A site on an RNA-processing enzyme poses an awkward chemical problem for a protein binder. Its charged and polar groups are already well served by water, so whatever covers them has to offer something better while also fitting the nonpolar surface in between. The target here was an RNA 2',3'-cyclic phosphodiesterase from Pseudomonadota, and the binder was a 66-residue miniprotein. All structures and binding effects below came from computation, and none was measured.

Target sequence: MPRLFIALPVPEEVAAELTALQSGVPDARWTAPENFHVTLCFAGEVDGGTMRDLEEELSDAAGPKFTVTLAGVEQFSSGKQPRALAALVQKSDALDRLQQKVSTIARHCGIEVERRKFRPHVTLARFRAGAETGHHIAQFMSSHAQFRAGPWVAEHFSLYSSRSGRNGSIYTEETAYHLTY

Starting binder: MRFLQTADELRDLLSVDPEFYFELEAALRERGQSFAAFKRHLASAPDDEEFSEDPQDIAADYARSQ

Each mutant carried binder substitutions made on the reference, meaning the best design up to that point. The starting binder, which had no reliably modelled position on the target, was the first reference.

F3L with E25S was predicted to weaken binding. These substitutions traded an aromatic ring in the N-terminal loop for a smaller aliphatic group and removed a charge from helix 2. Neither parent nor mutant docked convincingly, so contacts could not explain the difference, and both changes were dropped.

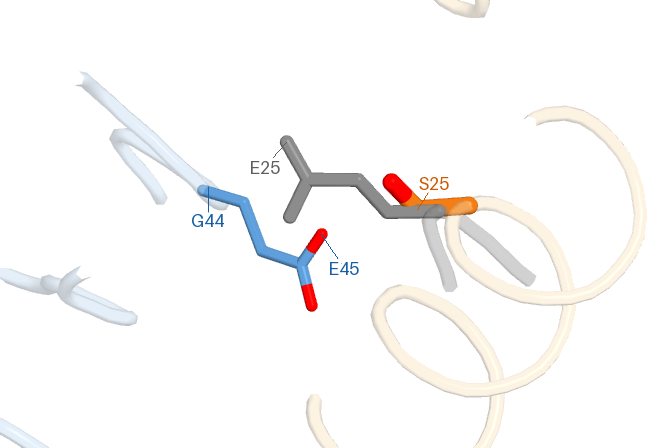
Binder substitution E25S near target G44 and E45, with the old side chain gray, the new one orange and target residues blue. Throughout, dashed lines are the polar contacts of just the one model drawn; the text counts only contacts that most of the models share.

E53D was predicted to be neutral. It shortened a loop side chain by one methylene while keeping the negative charge. The binding mode remained undefined, and the reference did not change.

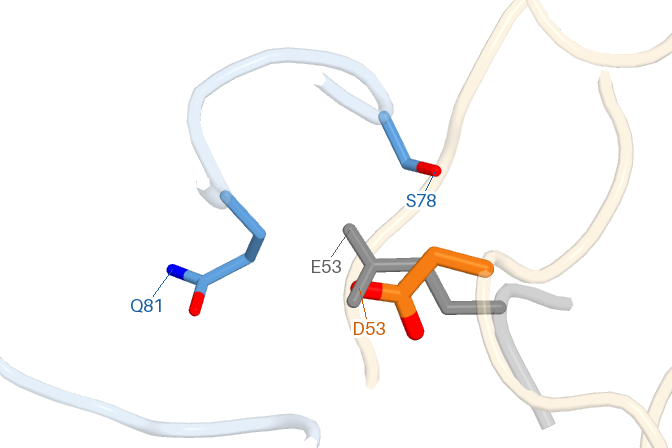
Binder substitution E53D with target S78 and Q81.

R11S with E53Q was predicted to strengthen binding greatly, and a well-defined complex appeared. S11, in helix 1, lay against target R116, while Q53 touched target S78 and Q81 and hydrogen bonded to the S78 backbone. Removing an arginine beside a target arginine plausibly relieved repulsion, and an amide can donate a hydrogen bond where a carboxylate cannot. Neither substitution was tested alone, so the credit stayed with the pair. This mutant became the reference.

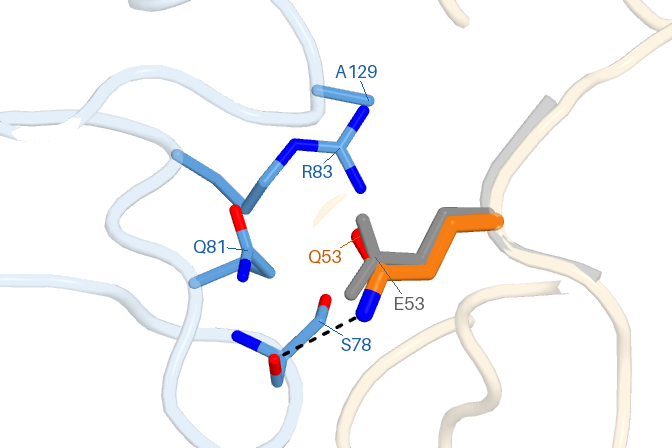
Binder substitution E53Q with target S78, Q81, R83 and A129.

E9A, in helix 1, was computed to be unfavorable. The glutamate had rested on target S78 and hydrogen bonded to the backbone of G79. Alanine kept the S78 contact but could not make that bond, and binder Q53 also lost its bond to the S78 backbone. A new salt bridge from binder D8 to target R116 apparently did not compensate, so E9 was retained.

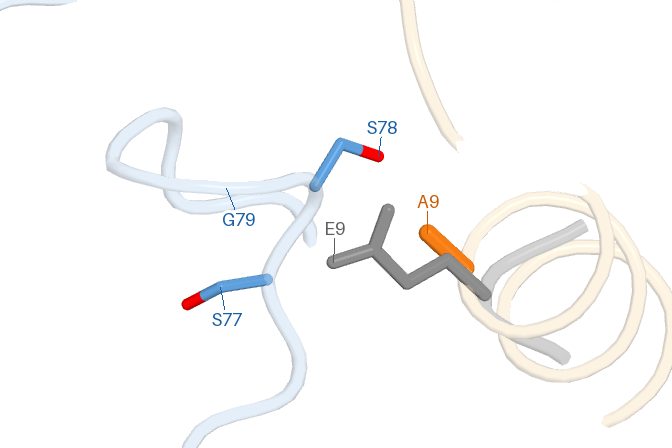
Binder substitution E9A with target S77, S78 and G79.

The L13F mutant was a better predicted binder. Both residues, again in helix 1, packed against target R83, but an aromatic ring offers an arginine a broader face and possibly a cation-π interaction. Binder Q5 gained a hydrogen bond to R83, D8 paired with target R116, and the backbone of binder V16 switched its hydrogen bond from target T123 to H121. Binder R40 lost its packing on target E112. F13 was carried forward.

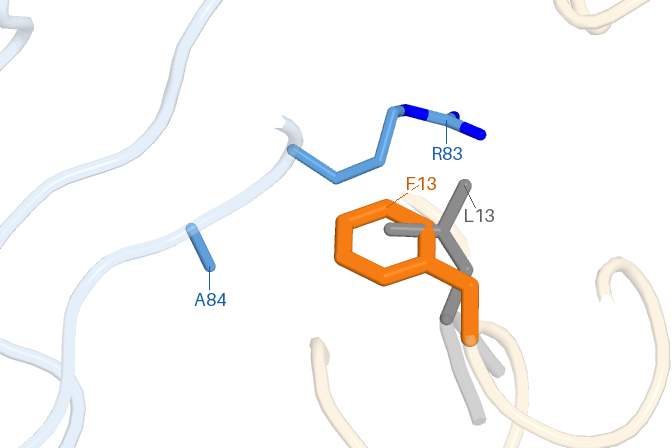
Binder substitution L13F with target R83 and A84.

P18D, at the start of helix 2, was predicted to bind much more tightly. Proline had only packed on target F42. Aspartate preserved that contact and added a salt bridge to target R126 and a hydrogen bond to Y171. These polar partners offered one explanation, although freeing the backbone from proline could also have mattered. The reference now included D18.

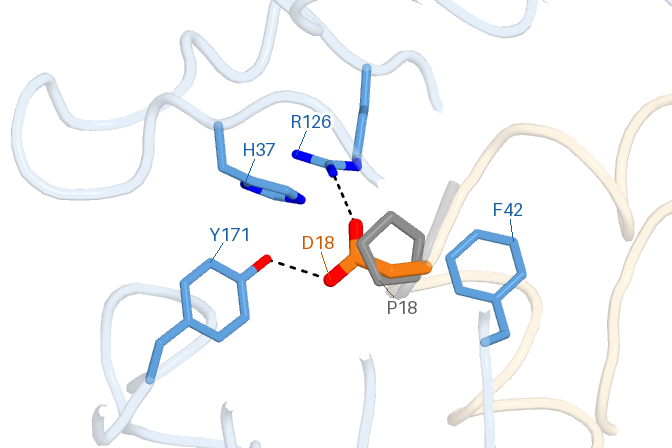
Binder substitution P18D with target H37, F42, R126 and Y171.

F13E with E19S was predicted to be strongly deleterious. E13 did form a salt bridge with target R83, but S19 only grazed target S169, whereas E19 had hydrogen bonded to it and bridged to target R29 and R126. The binder shifted, gaining some helix 1 contacts while its F3 left target Q81, A129 and G130. Either substitution could have been responsible, and pairing a charge with R83 was not enough to rescue the mutant. It was discarded.

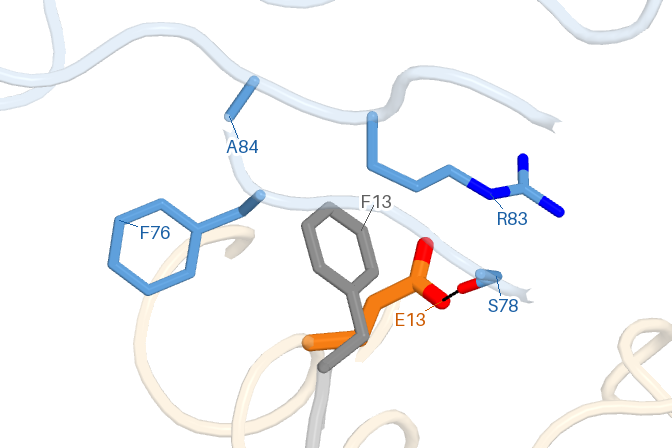
Binder substitution F13E with target F76, S78, R83 and A84.

Combining Q5M and E25Q gave a far poorer predicted binder, with no dependable docking position. Q5, in strand 1, had hydrogen bonded to target S78 and R83, a role methionine fills poorly. E25 had packed on target G44 and E45 and bonded to the E45 backbone, despite sitting close to that residue's negative charge. Removing the like charge looked sensible on paper, but its effect could not be separated from the loss of Q5. Both original residues stayed.

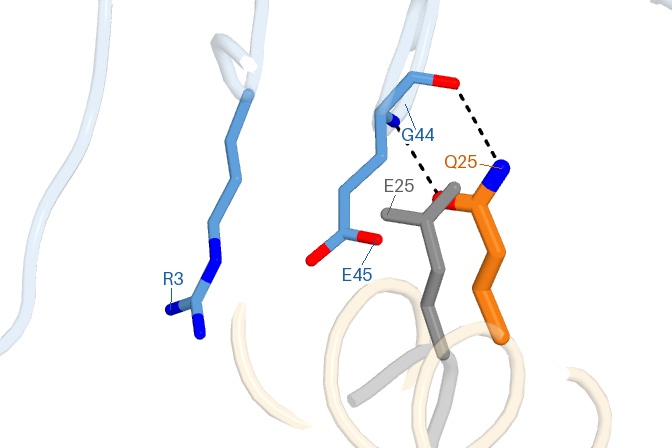
Binder substitution E25Q with target R3, G44 and E45.

L14Q was predicted to weaken binding severely. This helix 1 leucine had made only marginal contact with target F42, and glutamine found no lasting partner, yet the whole binder moved. The direct contacts did not account for so large an effect. The leucine may have supported the binder's own hydrophobic core, and it was kept.

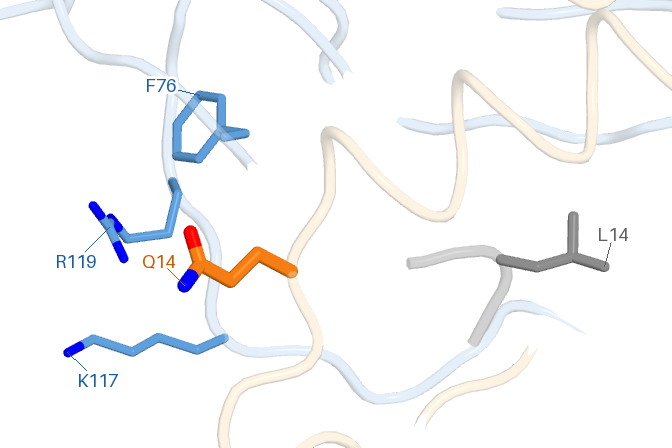
Binder substitution L14Q with target F76, K117 and R119, showing the old binder laid onto the new pose.

D18Q left predicted binding about the same. Glutamine gave up the bonds to target R126 and Y171, but packed on target F5 as well as F42 and hydrogen bonded to H37 and T39. Its binder neighbors filled the vacancies, with E23 taking R126 and E19 taking Y171, although E19 lost target R29 and Q5 lost its bond to R83. This suggested that position 18 did not need a charge if nearby acids could serve those partners. The reference kept D18.

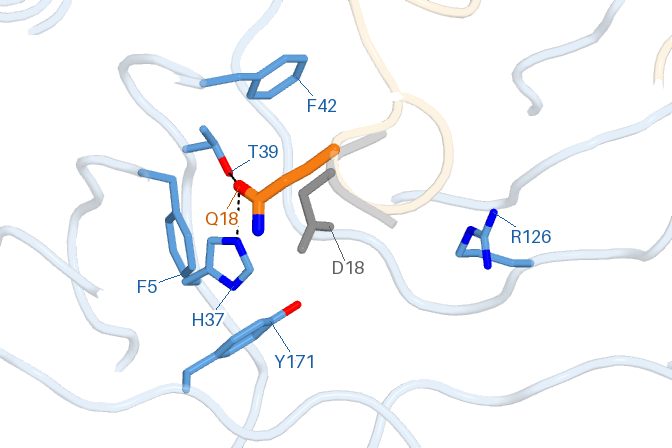
Binder substitution D18Q with target F5, H37, T39, F42, R126 and Y171.

D17V, in the loop between helices 1 and 2, was computed to be highly unfavorable. Valine still packed on target R126 but could not replace the aspartate's salt bridge. Binder E19 also lost its bridge to target R29, and Y21 replaced F22 against target G44. The charge at 17 therefore seemed hard to spare, perhaps also because aspartate is good at capping the start of a helix. The substitution was rejected.

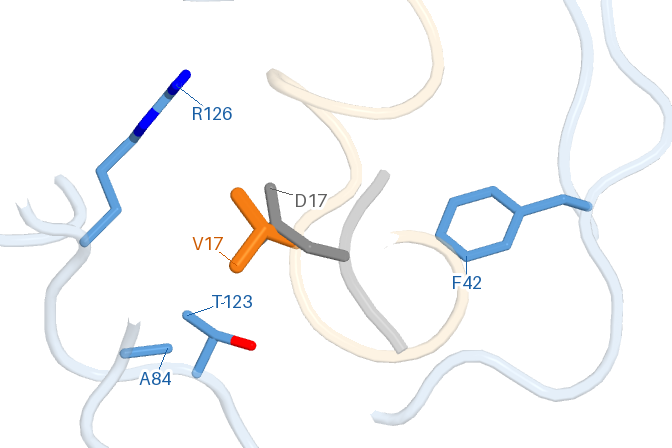
Binder substitution D17V with target F42, A84, T123 and R126.

Together, D18L, R31Q and S52P were predicted to be beneficial. L18 packed on target F5 and F42, a natural setting for a hydrophobic side chain. As with glutamine there, binder E23 picked up target R126 and E19 bonded to Y171, while E19 lost its salt bridges to target R29 and R126. The backbone of binder D12 gained a bond to target R119. Position 31 in helix 2 and position 52 in strand 2 had no persistent target contact before or after. Leucine was thus the likeliest contributor, but effects of the other two on the fold could not be excluded. All three entered the reference.

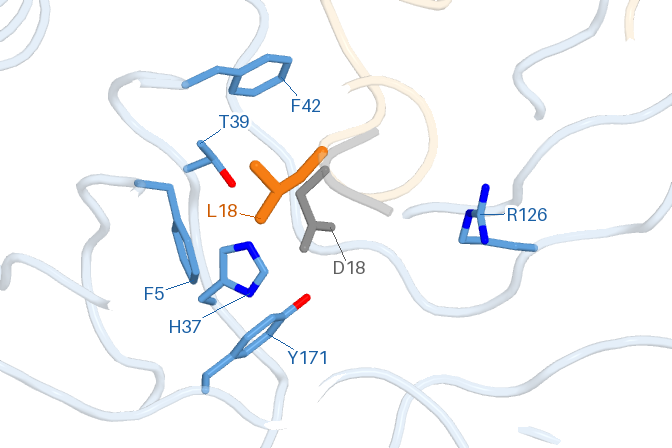
Binder substitution D18L with target F5, H37, T39, F42, R126 and Y171.

E19S with E25D was predicted to bind more weakly. S19 still touched target R126 but lost the hydrogen bonds to S169 and Y171. D25 kept both the bond to the target E45 backbone and the nearby like charge, while losing the packing on G44 and E45. Both shorter side chains seemed to lack reach, though their costs were not separated. Neither was adopted.

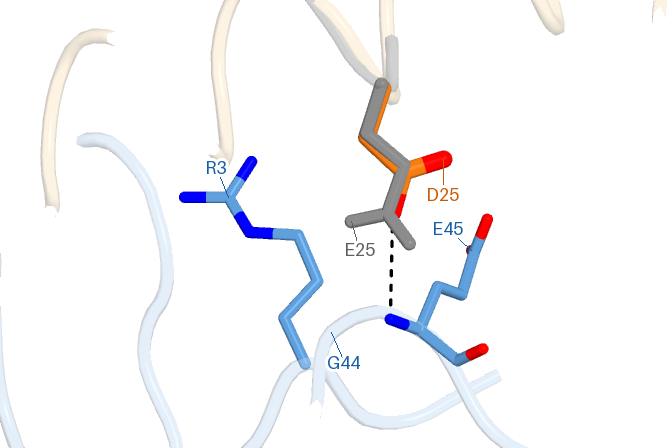
Binder substitution E25D with target R3, G44 and E45.

The triple mutant D12Y, E19D and Q53G was a much poorer predicted binder. Y12 packed on target F76 and R119 but surrendered the aspartate's salt bridges to R116 and R119, and binder S15 lost its bond to R119 too. D19 kept its charge yet only brushed target R29, R126 and S169, without the glutamate's hydrogen bonds. G53 exchanged packing on target Q81 for a backbone bond to R83. The lost polar interactions probably outweighed these gains, with no single culprit identifiable, and the reference stood.

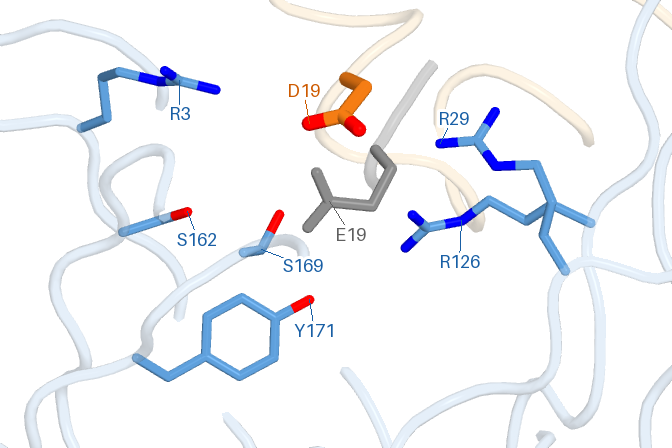
Binder substitution E19D with target R3, R29, R126, S162, S169 and Y171.

E23L, in helix 2, was predicted to weaken binding sharply. The glutamate's salt bridge to target R126 disappeared, and leucine made no stable target contact in return. Farther away, binder D8 and D12 lost their bridges to target R116. With position 18 now uncharged, E23 had apparently become an important partner for R126, and it was retained.

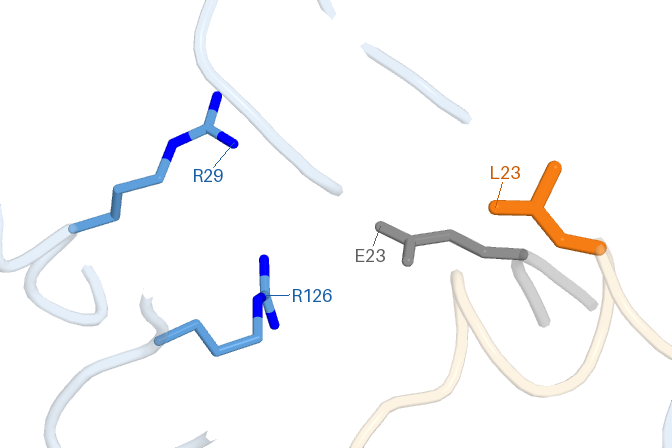
Binder substitution E23L with target R29 and R126.

The best design overall carried R11S, L13F, P18L, R31Q, S52P and E53Q relative to the start. It was a far better predicted binder, with a confidently modelled interface.

Final binder: MRFLQTADELSDFLSVDLEFYFELEAALREQGQSFAAFKRHLASAPDDEEFPQDPQDIAADYARSQ

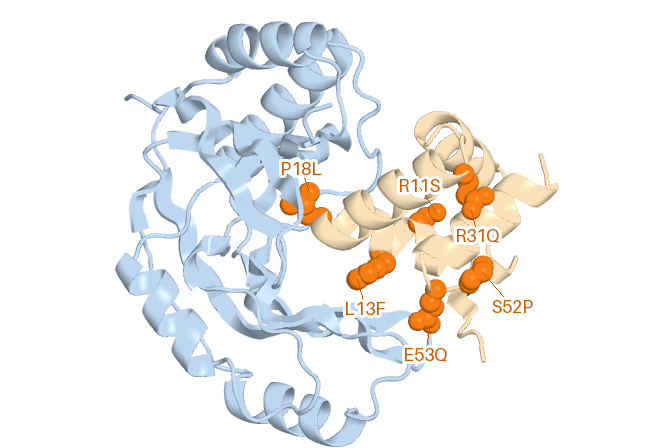
The whole final complex, with the target pale blue, the binder pale orange and side chains that differ from the start as orange spheres.

The predictions favored acids facing the target's arginines, with hydrophobic residues covering the aromatic patches between them. Binder D17 and E23 served target R126, and replacing either with a hydrophobic residue was very costly. Binder D8 and D12 served target R116, with D12 also reaching R119. For packing, the models favored aromatic F13 against target F76 and R83, and placed binder L18, Y21 and F22 over the patch formed by target F5 and F42. Position 18 accepted aspartate, glutamine or leucine, with leucine in the best combination.

Around these, the predictions favored polar side chains long enough to reach their partners: binder E9 to the target G79 backbone and, on evidence from combined substitutions, Q5 to target S78 and R83, E19 to S169 and Y171, and E25 to the E45 backbone. They also favored a small, uncharged residue at 11 together with glutamine at 53. They argued against shortening those glutamates, trading an arginine's acidic partner for nonpolar bulk, or making L14 polar merely because it scarcely touched the target.